Eighteen is not to be hinted

I should give only the document, so it follows under its title.

A nanobody against a viral TRAM domain protein

The target is a TRAM domain-containing protein from a viral metagenome.

Target sequence: MKGDRIQVRAIRGKEGSIVSRLPDGKIVLFSKIDPLSANIKINDVVEGEIMYDTSKYIVLKPNTIISTTEPILLEGQLHLDADGSAFVNIEENSINEYRGAIEDGKKVRVEI

Starting nanobody, numbered sequentially along the chain: QVQLVESGGGSVQAGGSLRLSCAASGQTSGINLWGWFRQAPGKEREGVAALIYLLLITYYADSVKGRFTVSLDNAKNTVYLQMNSLKPEDTALYYCAAAYASDDPPLSPSAYAYWGQGTQVTVSA

In silico complex, binder last:
Amino acid sequence: MKGDRIQVRAIRGKEGSIVSRLPDGKIVLFSKIDPLSANIKINDVVEGEIMYDTSKYIVLKPNTIISTTEPILLEGQLHLDADGSAFVNIEENSINEYRGAIEDGKKVRVEI
Amino acid sequence: QVQLVESGGGSVQAGGSLRLSCAASGQTSGINLWGWFRQAPGKEREGVAALIYLLLITYYADSVKGRFTVSLDNAKNTVYLQMNSLKPEDTALYYCAAAYASDDPPLSPSAYAYWGQGTQVTVSA
Repeated sequence: MKGDRIQVRAIRGKEGSIVSRLPDGKIVLFSKIDPLSANIKINDVVEGEIMYDTSKYIVLKPNTIISTTEPILLEGQLHLDADGSAFVNIEENSINEYRGAIEDGKKVRVEI
Repeated sequence: QVQLVESGGGSVQAGGSLRLSCAASGQTSGINLWGWFRQAPGKEREGVAALIYLLLITYYADSVKGRFTVSLDNAKNTVYLQMNSLKPEDTALYYCAAAYASDDPPLSPSAYAYWGQGTQVTVSA
């Protein structure tokens, strides 16, 4: 864990902070003593080194920031109601990695 | 091993200010948690202020918020506690503490592996 290099996606945390999460939900915080951390934007992919690892959180020292315009892809089941309405039931595990990059009420486009 | 030595304690009238210093020596590379604690006679040691170096996050006991400021000069391995608007109830023996890592809350004594000897702060009415 400490000393490992990982890639994570930057997401919005509490009070507008920029953080990430591992697939198991553990929070990843970016080291503020490294000036590169100030350049991280929501949805960037950050490669970095784990500097601090506890049961509650990780502190990552960023090494490389990869800005991306790629869409966030979520998986779910399409449901078609008899009244002509439709919705997609998004799988909980599909959302966890992107929590904080997705806001309630956000307009999205669905492809099938 | 890490050794911590506090200084800057003394006596001051209520409303006054003091600045405590804590110098660390020994194997100081990688210290990430710094804390200030205090203990009055007959009471349990309580967390006053703490700092997580890698995150530049500070924590304060409610009783000292807005009056005390913790800071770190990492190049000198020295943590400071600026105490303003001092009150008689701030009278205590003040301890510096340090740790490389902990799962415990930063204001909990259990978060820290290394402790100083303490410096006395006395605030008269």

The structures and outcomes here are all computed predictions, and none comes from an experiment.

We begin with L56I in CDR2 and A101N in CDR3, and this mutant is predicted to improve binding. Isoleucine rests against the target's K32 and I33, just as leucine did. Asparagine keeps alanine's contact with target Y52 and adds a hydrogen bond to the backbone of target D53, while binder L33 loses its hold on Y52. The new bond is a plausible source of the gain, though the edits come together. Both carry forward, and this becomes the parent, our best design so far.

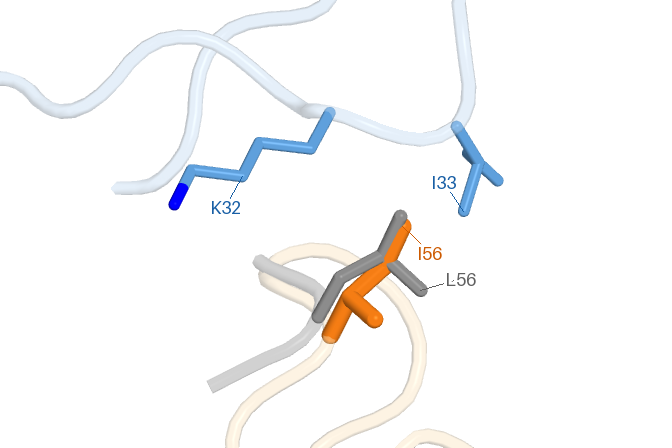
L56I beside target K32 and I33, with the old side chain in gray, the new one in orange and the target in blue. In every panel, a dashed line is a polar contact in that particular model; a bond that most other predictions lack is treated as absent in the text.

Next come G30S in CDR1 and Y100K in CDR3, and the modelled interaction gets weaker. Glycine had no steady contact, and serine only grazes target K2. Lysine, like the tyrosine before it, just brushes target Y52. These contacts do little to explain the loss. We keep the parent.

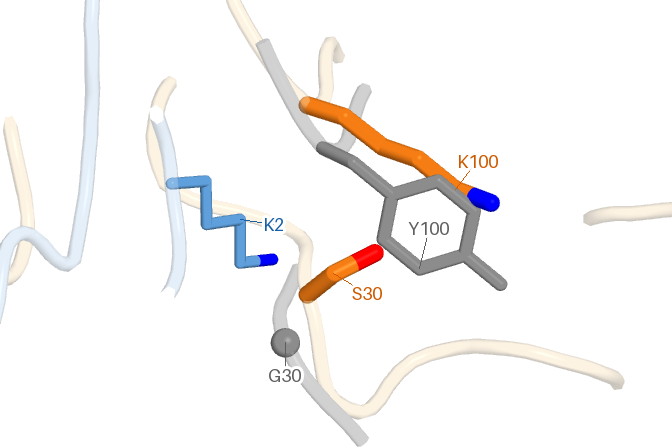
Y100K and G30S, shown with target K2.

Pairing L55Y in CDR2 with D103L in CDR3 is expected to reduce affinity sharply. The mutant cannot be placed reliably, so we can only reason from the parent. There, binder L55 sits against target L29, Y57 and V59, and binder D103 hydrogen-bonds to the backbone of target S55. Tyrosine may be too bulky for the first site, and leucine's side chain cannot make the bond at the second.

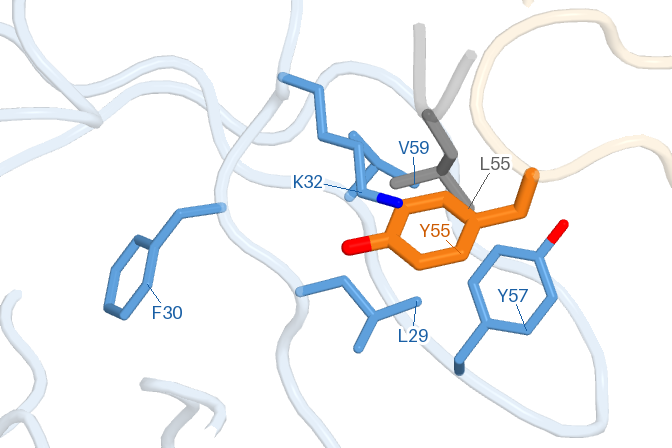
L55Y with target L29, F30, K32, Y57 and V59.

L55T with I56E is predicted to impair binding severely, and the complex is again uncertain. Threonine offers less nonpolar surface to target L29 and V59. Glutamate could in principle pair with target K32, but it also puts a charge beside target I33. Losing hydrophobic cover at two neighboring positions is a likely cause.

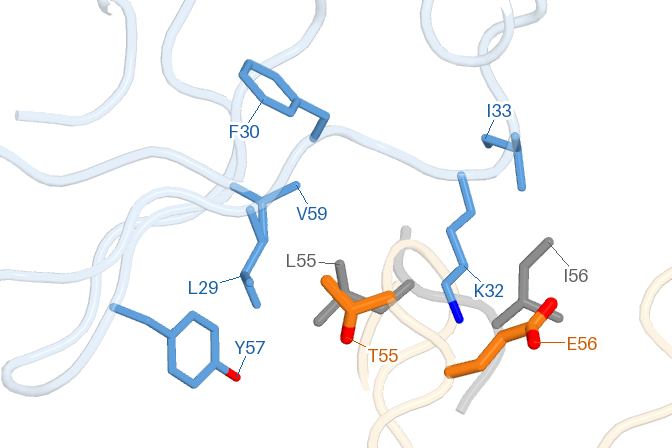
L55T and I56E among target L29, K32, I33 and V59.

Now take L55M alone. It is expected to hurt a great deal, and no dependable binding mode emerges. Methionine is hydrophobic and close to leucine in size, but unbranched and more flexible. In this parent, the patch at target L29, Y57 and V59 seems to care about shape as well as greasiness.

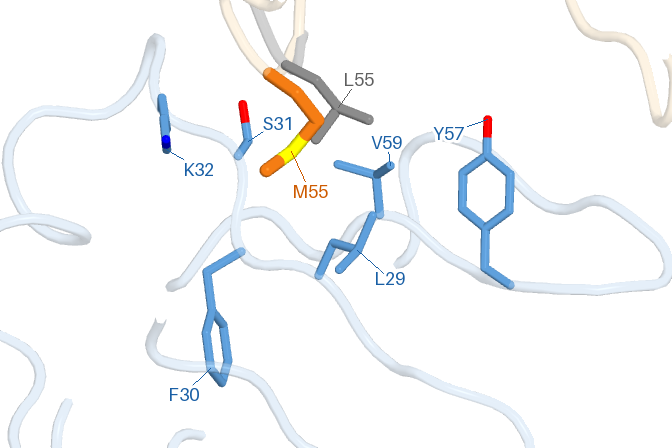
L55M with target L29, Y57, V59 and their neighbors.

With N101E and D103T, both in CDR3, the modelled interaction gets much weaker and its geometry is unresolved. In the parent, these residues bond to the backbone at target D53 and S55. Glutamate lacks asparagine's hydrogen bond donor and brings a negative charge near D53, while threonine may not reach as aspartate does. Either could be responsible.

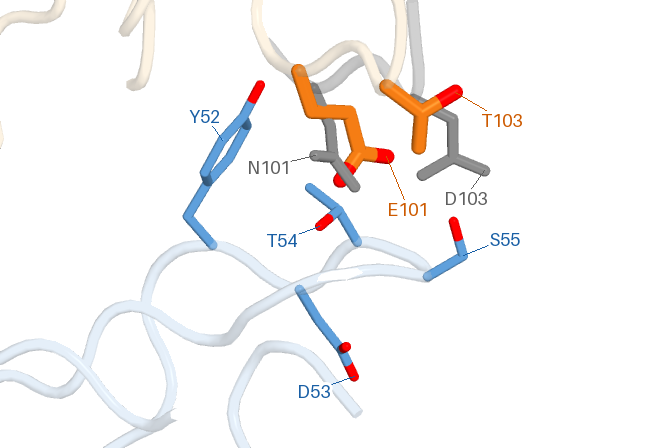
D103T and N101E beside target Y52, D53, T54 and S55.

The combination of I56L and N101G is predicted to impair binding. Leucine meets the same target residues, K32 and I33, but glycine loses the bond to target D53 and hardly reaches target Y52. That points toward the asparagine as the useful part of our first mutant, without isolating it.

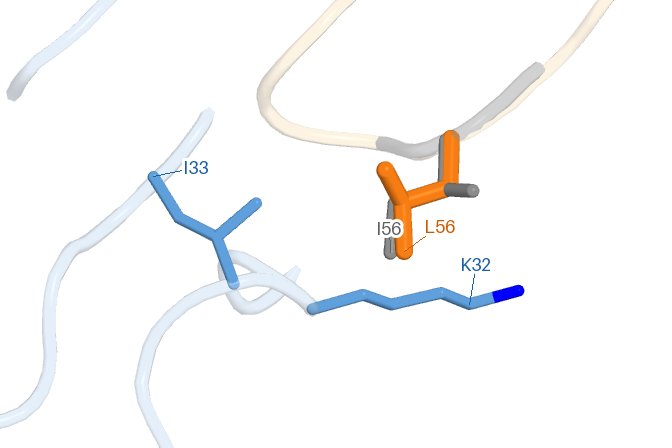
I56L next to target K32 and I33.

For L55I with Y100L, affinity is expected to fall steeply, with no trustworthy placement. Binder Y100 only skims target Y52 in the parent, whereas L55 has three partners. Moving leucine's branch closer to the backbone may spoil that fit, although Y100 could also be supporting its own loop.

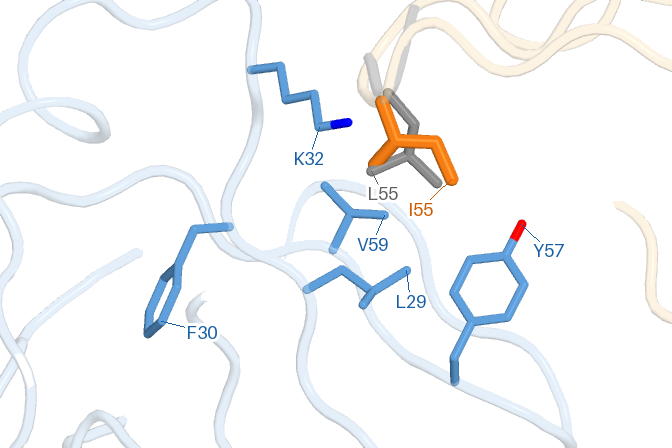
L55I with target L29, Y57, V59 and their neighbors.

The single edit I52L, in CDR2, is predicted to improve binding greatly. Isoleucine made only glancing contact with target Y57, and leucine settles against target Y52. Other contacts appear too: binder N32 bonds to the backbone of target M51, the backbone of binder Y100 bonds to target K2, and binder N101 leans on K2. Shifting one methyl group apparently lets the loops seat better. This is our new parent.

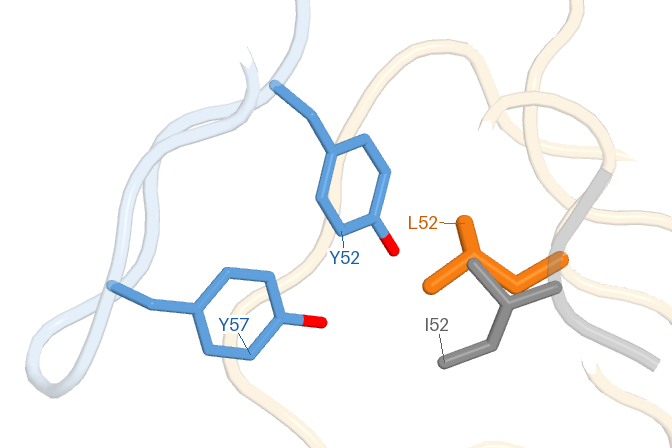
I52L with target Y52 and Y57.

On that background, L54W with S102V is expected to hurt badly, and the docking becomes unreliable. Binder L54 is central, touching target I33, M51, Y52 and V59 while its backbone bonds to that of target K32. Tryptophan probably overfills that space. Binder S102 bonds to target Y52 through its backbone, an arrangement that a branched valine might disturb.

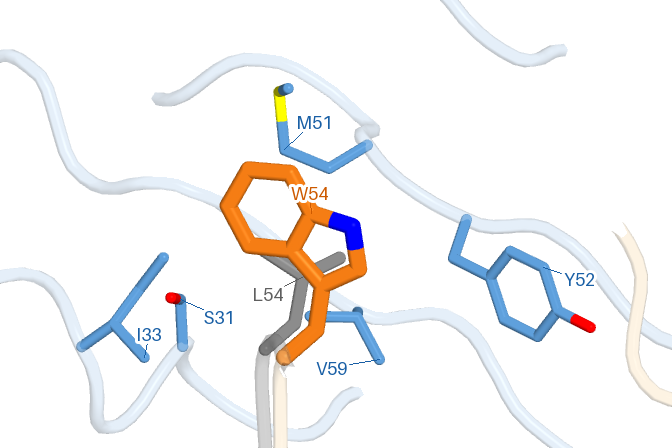
L54W among target S31, I33, M51, Y52 and V59.

L55G and Y100S make the modelled interaction far weaker, leaving no clear complex. Glycine removes the side chain that covered target L29 and V59. Serine could still make the backbone bond to target K2, but may not hold CDR3 as tyrosine does.

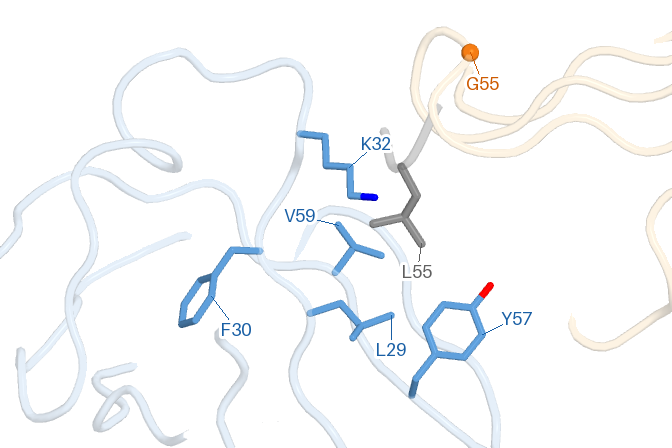
L55G overlaid on the parent's pose, with target L29, V59 and nearby residues.

Combining L33F in CDR1 with I56R is expected to reduce affinity greatly, and the pose is in doubt. Binder L33 has just a light contact with target Y52. Arginine, meanwhile, replaces a nonpolar contact on target K32 and I33 with a positive charge that the lysine may repel.

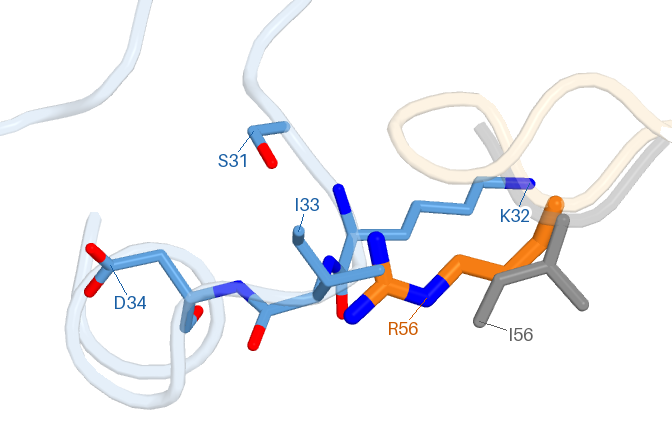
I56R overlaid on the parent's pose, with target S31, K32, I33 and D34.

L33F with Y100Q is also predicted to impair binding heavily, with no settled orientation. Neither original side chain does much directly, since L33 grazes target Y52 and Y100 reaches target K2 through its backbone. The contacts leave this unexplained, though either residue might help shape the loops.

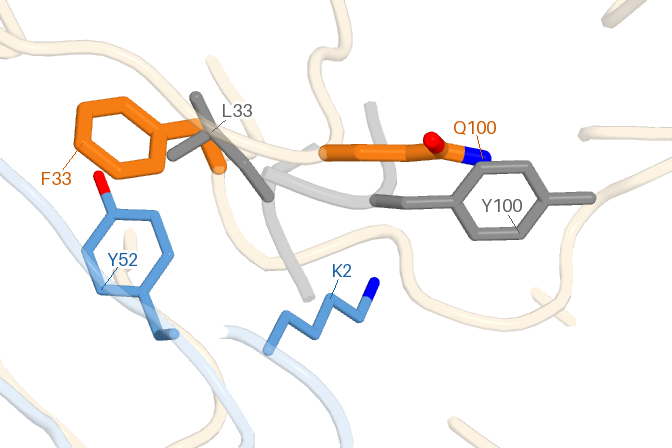
Y100Q and L33F with target K2 and Y52.

Y53W together with L55M leaves predicted binding about the same. Tryptophan lies on target I33 as tyrosine did. Methionine keeps target L29 and V59 and extends to F30, S31 and K32, without a net gain. So the methionine that was costly earlier is tolerated here, perhaps because of binder L52 or W53. The parent stays.

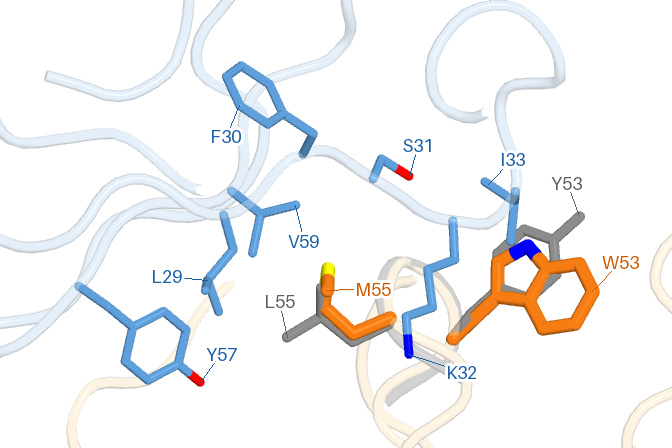
L55M and Y53W with target L29, F30, S31, K32, I33 and V59.

When Y53W is paired with L52K, the modelled interaction weakens drastically and loses any well-defined pose. Since the tryptophan was just tolerated, suspicion falls on the lysine, which puts a charge where leucine met the ring of target Y52.

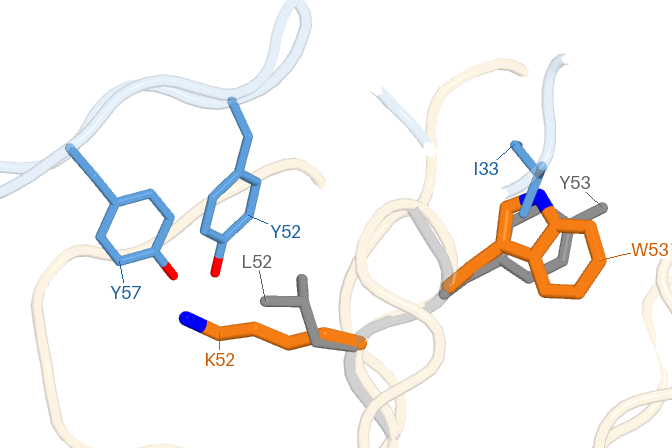
Y53W and L52K overlaid on the parent's pose, with target I33, Y52 and Y57.

N32W in CDR1 with I57M in CDR2 is expected to enhance affinity. Tryptophan retains asparagine's contact with target Y52 and a hydrogen bond to the backbone of target M51, and now also lies against target I33 and M51. An indole suits such a site, offering both a donor and a broad nonpolar face. Binder position 57 has no steady contact before or after, so W32 is the likelier contributor. Both edits go into the new parent.

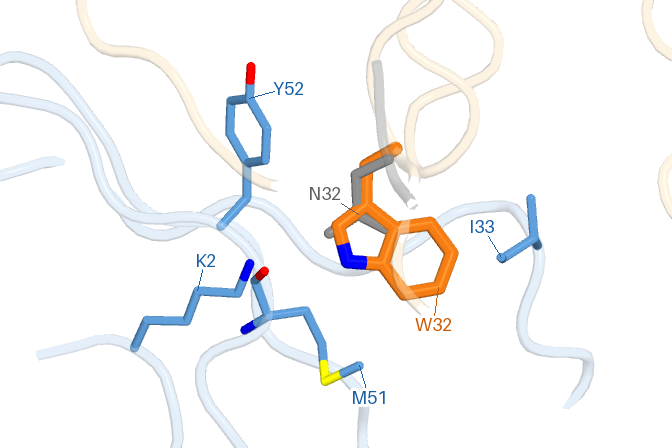
N32W with target K2, I33, M51 and Y52.

L54W with D103Y is predicted to impair binding profoundly, and the complex cannot be pinned down. Tryptophan again may crowd the site between target I33, M51, Y52 and V59. Tyrosine replaces an aspartate that now touches target T54 and bonds to both the backbone and side chain of target S55, a fit a large ring is unlikely to copy.

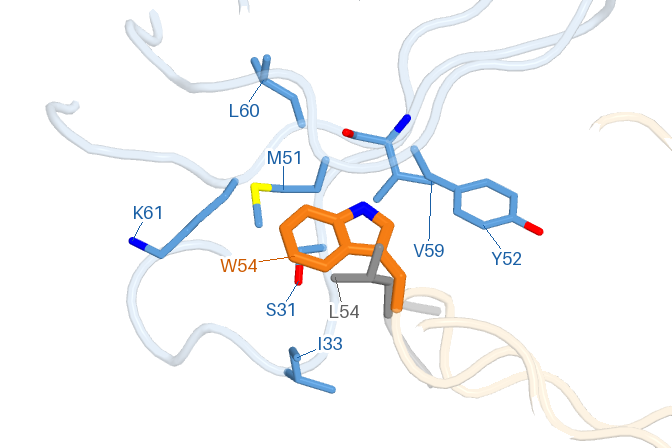
L54W overlaid on the parent's pose, with target I33, M51, Y52, V59 and their neighbors.

S102L with A113D, both in CDR3, is expected to hurt considerably, giving no credible pose. Binder A113 has no steady target contact, so aspartate there would probably act through the loop's conformation. Leucine may crowd the backbone bond from position 102 to target Y52. We cannot separate the two.

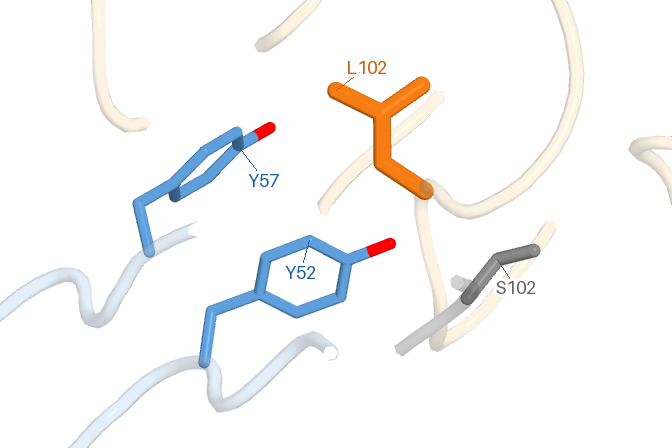
S102L beside target Y52 and Y57.

The best design, then, carries N32W, I52L, L56I, I57M and A101N. It has a confidently modelled interface and is predicted to bind far better than the starting nanobody.

Final sequence: QVQLVESGGGSVQAGGSLRLSCAASGQTSGIWLWGWFRQAPGKEREGVAALLYLLIMTYYADSVKGRFTVSLDNAKNTVYLQMNSLKPEDTALYYCAAAYNSDDPPLSPSAYAYWGQGTQVTVSA

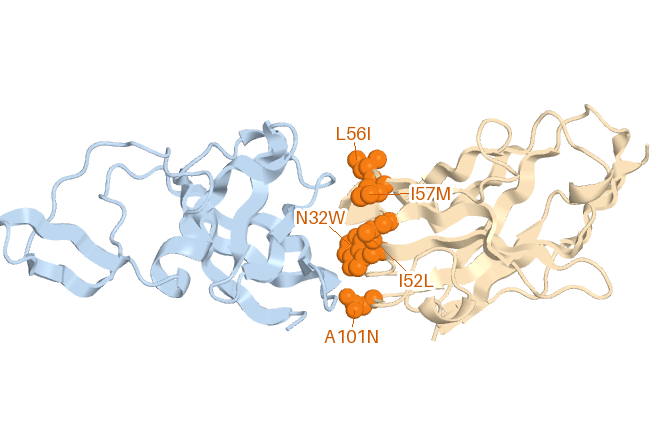
The final complex, with the target in pale blue, the binder in pale orange and the side chains that differ from the start as orange spheres.

So what does this target want? The predictions favor hydrophobic cover over its L29, I33, M51, Y52 and V59, mostly from CDR2. On the binder, that means leucine at 52, 54 and 55, an aromatic ring at 53 and isoleucine at 56, joined by tryptophan at 32. Shape matters, as the gain from I52L shows, and methionine at 55 is tolerated in only one setting.

From CDR3, the predictions favor hydrogen bonds: the side chains of N101 and D103 to target D53 and S55, and the backbones of Y100 and S102 to target K2 and Y52. They disfavor charges at binder positions 52 and 56, tryptophan at 54, small or polar residues at 55, larger hydrophobic residues at 102 and 103, and replacing L33 or Y100. Those warnings come from paired edits, so hold each one with some caution.